# Fitting a minibinder to a Deinococcus amidase

A loop proline stands out on this surface of the target, N-acetylmuramoyl-L-alanine amidase from Deinococcus, offering a nonpolar ring to pack against. All structures and binding effects here, however plausible, are computed rather than measured.

Target sequence: MSRPAFPATLLALLGLAQAAPAPTIDTSQMLRMTPPRTQLTLEYIRQHYDAKATSIQITPLMIVIHWTATGSLKSTLNTFKPEVLSGRTDIQKGGKLNTGAHYVVDRDGTIYQLMNETDMARHVIGLNRFAIGIENVGNNDLTPAQLKANTQLVNYLYEKYGVQYLIGHHEYGQFRGTPLWEEKDPSYFTVKSDPGAAFMAQLRATLQSGGVTFRALPK

Starting binder: MLTPAERRANAALRRFLRENGPDPEALDNFNAFQARIRGRPGELTAADEDELRRALGVSPDYDFDA

Backbone model:
């Protein structure tokens, strides 16, 4: 008696119908990875993580959710466009590289890609070489459209990279002392509040209802 | 304060992940390994290094420091 070879049929019955649709991503706002930006990125990596580094590329292991604390996409893009950090006295000692993000989600849920996902962005102390950053335009007032867009984008990145953690920026300090935390200066740390526990709880619940879960954060 | 063994093991995990991407089984195996060496003074022994190679699923000759 020969065995039927229908493994794809069994997998389809177990959950392929559960996949969320791929997001629409607007690439019209991509930042140039200019030679100066590349050099500043490498200098940041050498100062904070590995003095001998020769690459600015990251291995996406986690997604970090942020808010911009600004009211507009235009203001957000203007903040990220320069290669050199201005302002932000709380992090200026960490180097000249400007803060950045891989994605920005506008108030209406439109997803803009700013950087290639495997280039390091300066967005989360200690974790930048493992972390994709998603910024949401706004503050403690993030919208239902942004929740939907973040759900779709996180699911997309989860399927693409097999990322193991989803965190809000305010949770990042829980990684101190863990294998993934590579910041060399123990005094280089800031307290963050974005994107808030309520938004993260909604995002995690929505992803879980679609069959996507993540590792528990370190205690 | 991380011990020398812990620091070297953590660096080995980070290097492995940069080379290979996320690997849920390797992460689980590493967490168990790290728990066994937590707080232990001194360097990794040769036996520890062999155990770490097995935890990460790398060759017996894998060079953690390359």
């Amino acid at each position: 008696m020969s065995r039927p070879a229908f493994p794809a049929t069994l997998l389809a019955l177990l959950g392929l119908a559960q996949a969320a649709p791929a997001p629409t991503i607007d690439t019209s706002q991509m930042l140039r990875m200019t030679p100066p930006r590349t050099q500043l990125t490498l200098e940041y990596i050498r100062q904070h993580y590995d003095a001998k580094a020769t690459s600015i590329q990251i291995t996406p292991l986690m997604i970090v959710i942020h808010w911009t604390a600004t009211g507009s996409l235009k203001s957000t893009l203007n903040t990220f466009k320069p290669e050199v950090l201005s302002g932000r006295t709380d992090i200026q000692k960490g180097g000249k590289l400007n803060t950045g993000a891989h994605y920005v989600v506008d108030r209406d849920g439109t997803i803009y890609q700013l950087m290639n996902e495997t280039d390091m962005a300066r967005h989360v102390i200690g974790l930048n070489r493992f972390a994709i950053g998603i910024e949401n335009v706004g503050n403690n007032d993030l919208t239902p459209a942004q929740l939907k867009a973040n759900t779709q984008l996180v699911n997309y990145l989860y399927e693409k990279y097999g990322v193991q953690y989803l965190i809000g920026h305010h949770e990042y300090g829980q990684f101190r002392g863990t294998p993934l935390w590579e910041e060399k200066d123990p005094s280089y740390f800031t307290v963050k509040s974005d994107p808030g526990a309520a938004f993260m709880a909604q995002l995690r619940a929505t992803l879980q209802s679609g069959g996507v879960t993540f590792r528990a954060l370190p205690k | 304060m991380l011990t020398p063994a812990e620091r070297r093991a953590n660096a080995a995990l980070r290097r492995f992940l940069r080379e290979n991407g996320p690997d849920p089984e390797a992460l689980d195996n590493f967490n168990a390994f790290q728990a066994r060496i937590r707080g232990r003074p001194g360097e990794l022994t040769a036996a520890d290094e062999d155990e770490l190679r097995r935890a990460l699923g790398v060759s017996p000759d894998y060079d953690f420091d390359a």

Binder N10, L13 and R14 in helix 1 and F30 in helix 2 surround that proline, target P179. Also in helix 2, binder L27 and D28 meet target R215. Every edit is to the binder, and each mutant is made from the running best, initially this design.

## Mutant 1

Q: Is L17M with P22L and F30Y likely to improve, impair or maintain binding?

A: It likely impairs binding. Originally, binder L17's backbone hydrogen-bonds to target T59, loop residue P22 rests on target L61 and G162, and F30 meets target P179. The mutant cannot be placed reliably, and no single edit can be blamed.

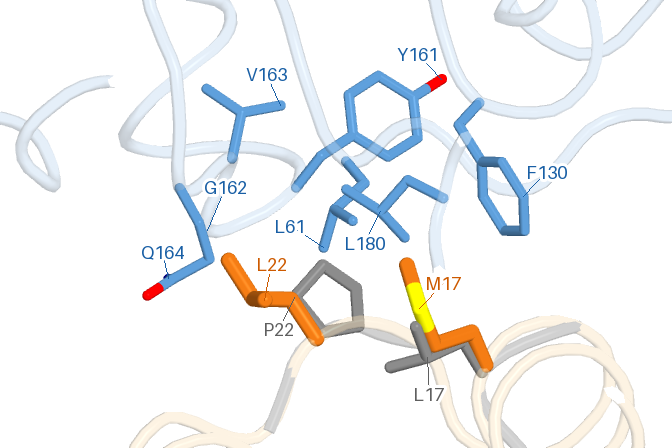
P22L and L17M overlaid on the earlier pose, with old side chains gray, new ones orange and target residues, including L61, F130 and G162, blue. The close-ups each come from a single predicted structure, whose polar contacts are dashed; the text follows the consensus of the predictions, so the two can differ.

## Mutant 2

Q: Is the N31M mutant predicted to bind more tightly than the running best?

A: Yes, more tightly. The helix 2 asparagine only grazes target R215, whereas methionine lies against target P179. A flexible, nonpolar chain probably suits the ring. N31M is carried forward.

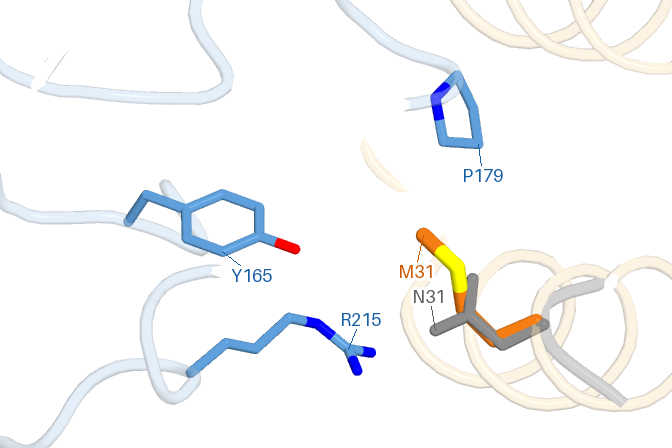
N31M with target Y165, P179 and R215.

## Mutant 3

Q: Is predicted binding lost with N10K, M31D and Q34K?

A: Yes, it declines sharply. Binder N10 and M31 lean on target P179, and Q34 in helix 2 brushes it. Burying new charges there may be costly, but no dependable pose emerges to check.

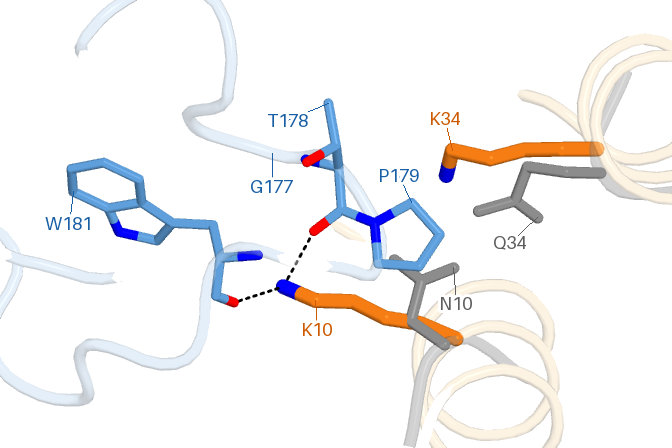
N10K and Q34K with target G177, P179 and W181.

## Mutant 4

Q: Should E19D with P24S and R38K improve, impair or maintain binding?

A: It likely maintains binding. Binder S24 loses proline's backbone hydrogen bond to target R215, loop residue K38 gains one to target G177's backbone, and position 19 stays unengaged. As the pose shifts, binder N10 and L13 stop packing against target P179, while M1 reaches target K184. Gains and losses may cancel.

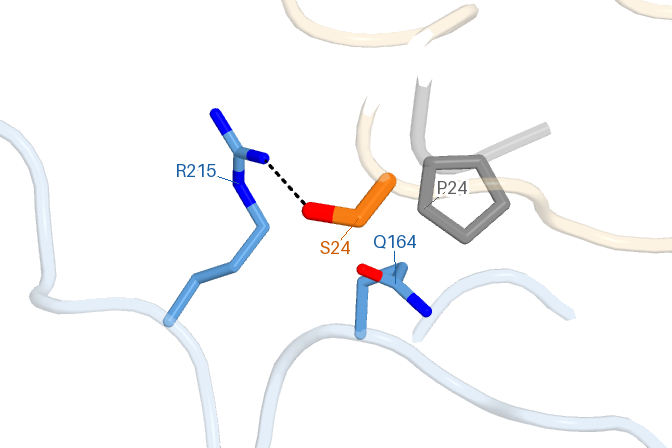
P24S with target Q164 and R215.

## Mutant 5

Q: Does N10R give tighter modelled binding than the running best?

A: No, far weaker. The asparagine sits against target P179, and with the longer, charged arginine no trustworthy pose is found. The contacts do not reveal why.

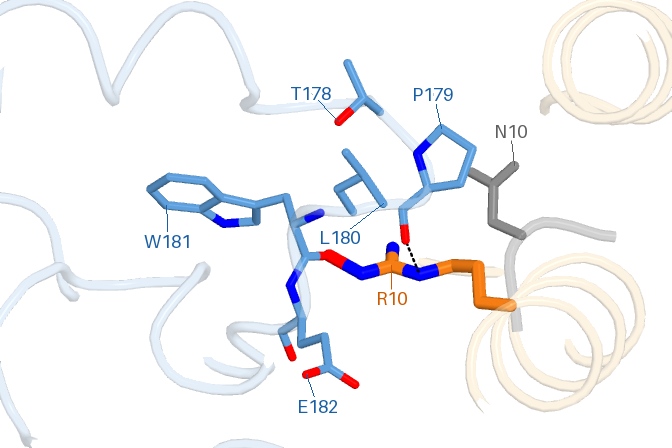
N10R with target T178, P179 and W181.

## Mutant 6

Q: Is computed binding lost with P24S and Q34Y?

A: Yes, it falls steeply. These helix 2 edits replace a proline whose backbone bonds to target R215 and a glutamine skimming target P179, leaving the placement uncertain. Mutant 4 tolerates P24S, so tyrosine or the pairing may be responsible.

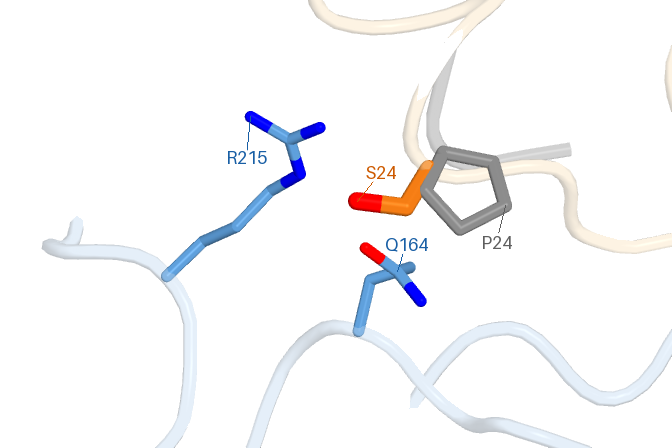
P24S beside target Q164 and R215.

## Mutant 7

Q: Are N10K, L27I and Q34F expected to improve, impair or maintain binding?

A: They likely impair it greatly. Binder positions 10 and 34 border target P179, while L27 lies against target Q164 and R215. Isoleucine branches nearer the backbone and may fit differently, but without a credible pose the cause stays open.

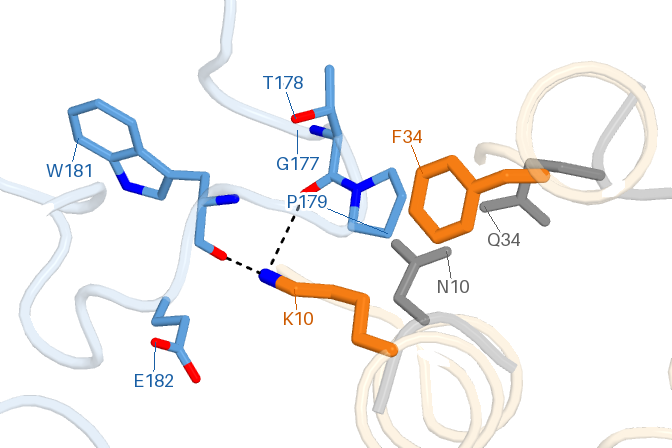
N10K and Q34F with target T178, P179 and W181.

## Mutant 8

Q: Is the mutant with N10R and R53K predicted to bind more tightly?

A: No, far less tightly. Binder R53 in helix 3 has no lasting target contact, whereas N10 touches target P179. The pose is unresolved, as with N10R alone, and R53K offers no rescue.

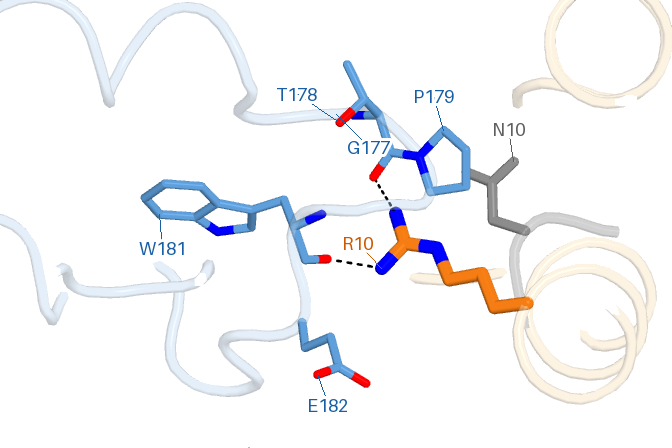
N10R with target G177, P179 and E182.

## Mutant 9

Q: Is modelled binding lost with L13F and R18H?

A: Yes, it declines. In helix 1, F13 keeps leucine's contact with target P179. H18 removes a positive charge near target R129, nestles against target R129 and F130, and hydrogen-bonds to target T59. These look helpful, but binder P22 loses target L61, which may offset them.

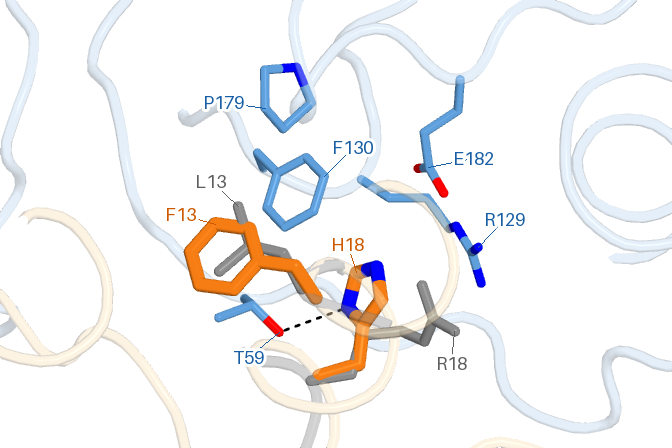
R18H and L13F with target T59, R129, F130 and P179.

## Mutant 10

Q: Is D28S likely to improve, impair or maintain binding?

A: It likely impairs binding severely. Binder D28 forms a salt bridge with target R215, which short, neutral serine cannot reproduce. No reliable pose remains, suggesting that this charge pair anchors helix 2.

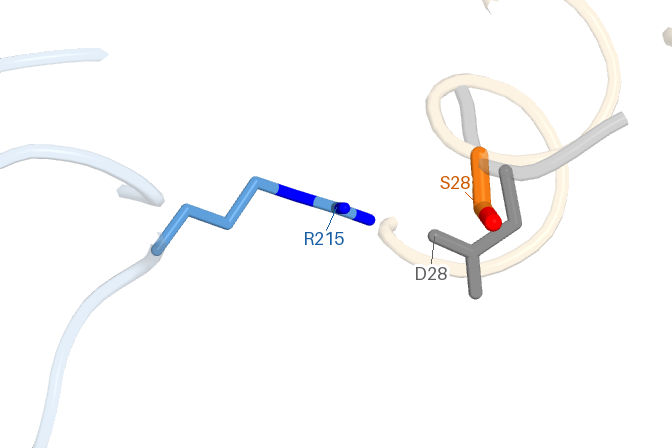
D28S with target R215.

## Mutant 11

Q: Do L2Y and R18E give tighter predicted binding?

A: No, about the same. Binder L2, in a loop, grazes target G177; tyrosine settles against it and hydrogen-bonds to the backbone of target T178 and W181. E18 removes a like charge near target R129, but binder R14 now approaches that arginine and L13 leaves target P179. The trade appears even.

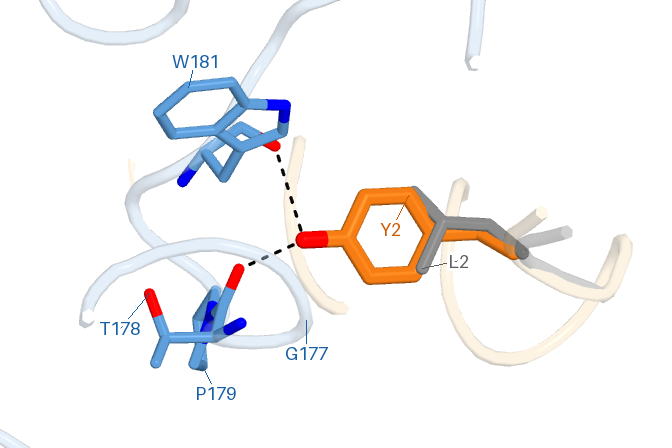
L2Y with target G177, T178 and W181, the old binder overlaid on the new pose.

## Mutant 12

Q: Is predicted binding lost with N10R, P24S and Q34Y?

A: No, much is gained. Binder R10 keeps asparagine's contact with target P179 and adds hydrogen bonds to the backbone of target T178 and W181. Y34 presses on the proline that glutamine only brushed, while S24 gives up the backbone bond to target R215.

Elsewhere, binder M31 reaches target L180 and R38 bonds to target G177's backbone, though L13 and R14 lose contacts with that loop. N10R and the other two edits fare badly apart, so they appear to cooperate, perhaps because tyrosine helps seat the loop where arginine can reach its carbonyls. All three are carried forward.

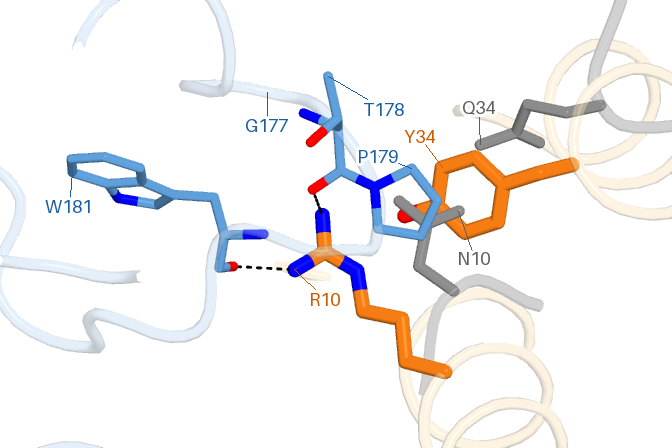
N10R and Q34Y with target G177, T178, P179 and W181.

## Mutant 13

Q: Should L17M, S24L and L27Q improve, impair or maintain binding?

A: They likely impair it greatly. In the running best, L17 covers target T59, L61 and F130, while L27 lies along target Q164 and R215, with S24 close by. The mutant has no convincing pose. Disturbed leucine packing is plausible, though no edit is isolated.

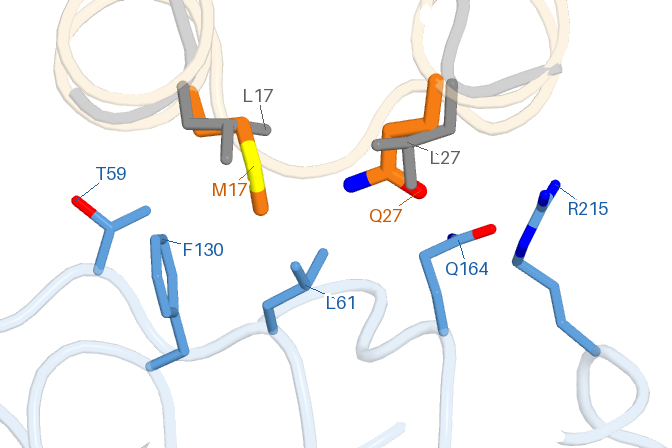
L27Q and L17M overlaid on the earlier pose, with target L61, F130, Q164 and R215.

## Mutant 14

Q: Is the mutant with R18Q and R38Q expected to bind more tightly?

A: No, about as tightly. Either residue at binder position 18 only skims target T59. Q38 loses arginine's hydrogen bond to target G177's backbone, which seems dispensable here.

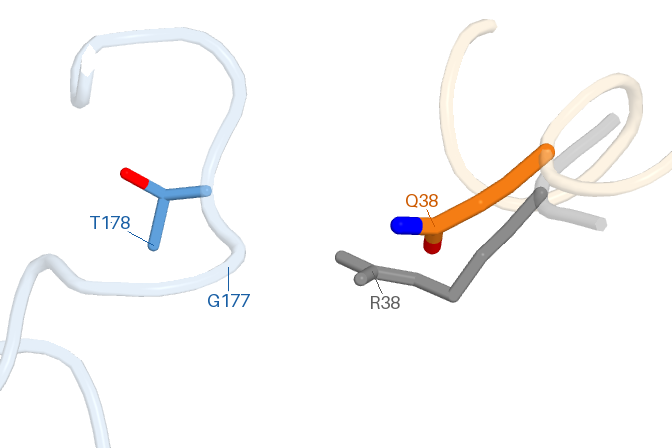
R38Q with target G177 and T178.

## Mutant 15

Q: Is computed binding lost with L27F, M31D and R38S?

A: Yes, it drops sharply. Binder F27 keeps leucine's partners and adds target L61, while S38 lets go of target G177. D31 trades methionine's packing against target P179 and L180 for a salt bridge with target R215. That bridge may be poor compensation for lost nonpolar contact, although the other edits could contribute.

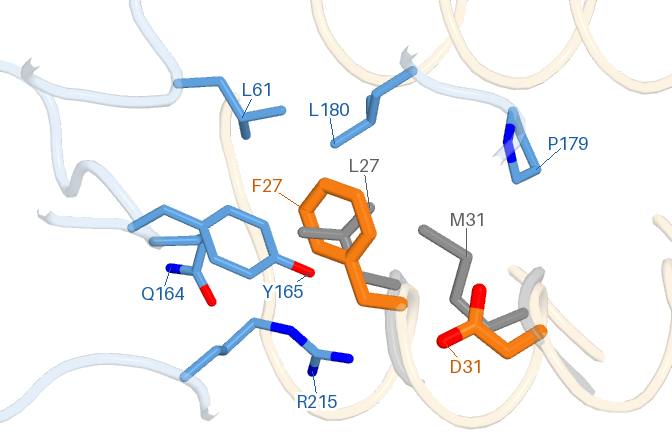
L27F and M31D with target L61, P179, L180 and R215.

## Mutant 16

Q: Are E19D and D23N likely to improve, impair or maintain binding?

A: They likely improve it. Binder position 19 in helix 1 still lacks a steady partner, and loop position 23 grazes target Q164 before and after. The contacts do not explain the gain. Both edits are carried forward.

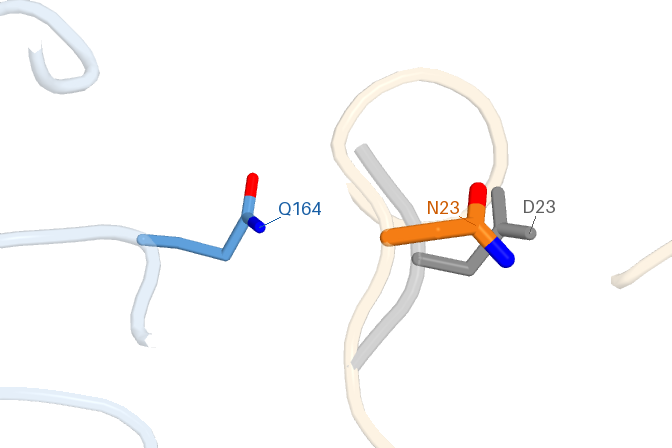
D23N with target Q164.

## Mutant 17

Q: Does Y34W give tighter modelled binding than the running best?

A: No, weaker. Both aromatic side chains rest on target P179, but with tryptophan, binder R10 loses its hydrogen bond to target T178's backbone. The bulkier ring may nudge the arginine aside.

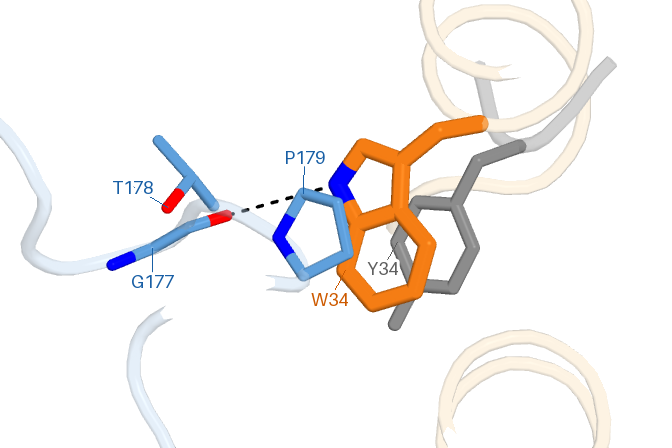
Y34W with target G177, T178 and P179.

## Mutant 18

Q: Is predicted binding lost with R10Y?

A: Yes, it declines steeply. Binder R10 lies on target P179 and bonds to the backbone of target T178 and W181. Tyrosine, stiffer and with a lone hydroxyl, probably cannot match this, and the mutant finds no clear pose.

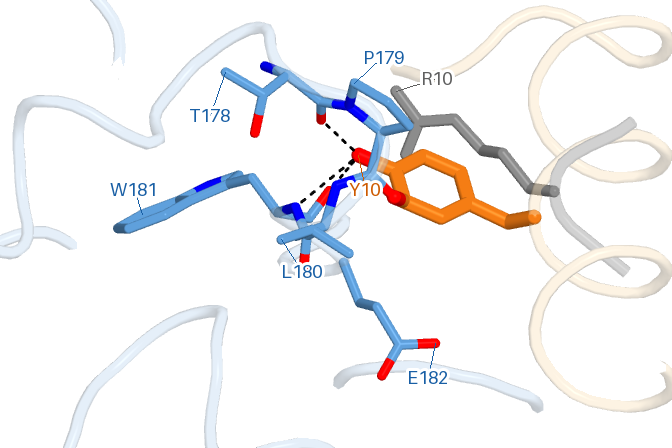
R10Y with target T178, P179 and W181.

## What this target wants

The overall best is mutant 16, carrying N10R, E19D, D23N, P24S, N31M and Q34Y. It is predicted to bind far better than the start, with a confidently modelled interface.

Final binder: MLTPAERRARAALRRFLRDNGPNSEALDNFMAFYARIRGRPGELTAADEDELRRALGVSPDYDFDA

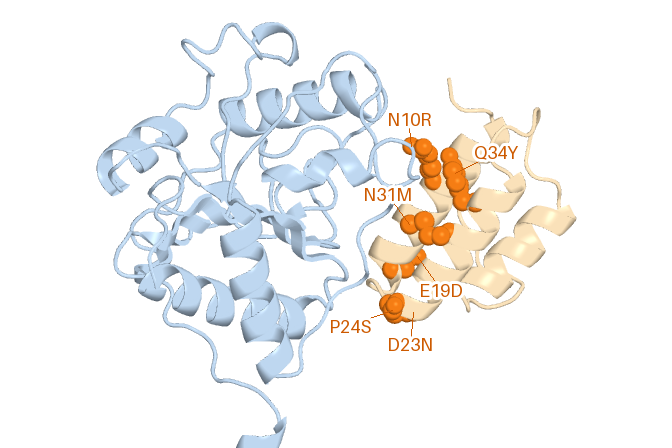
The final complex, with the target pale blue, the binder pale orange and side chains that differ from the start as orange spheres.

The predictions favor surrounding target P179 with nonpolar and aromatic side chains: binder F30, M31 and Y34. They favor arginine at binder position 10 to bond with that loop's backbone, but so far only alongside S24 and Y34.

At target R215, they favor a negative charge at binder position 28 and leucine at 27, with S24 adding hydrogen bonds in the final model. Binder R14, L17 and P22 cover the patch around target L61 and F130. Binder D19 and N23 are favored together for unclear reasons, while positions 18 and 38 tolerate some variety.

The predictions argue against removing binder D28's charge, enlarging Y34 to tryptophan or replacing R10 with tyrosine. Aspartate at binder position 31 and replacements for L17 or L27 also look risky, though that evidence comes only from combined edits.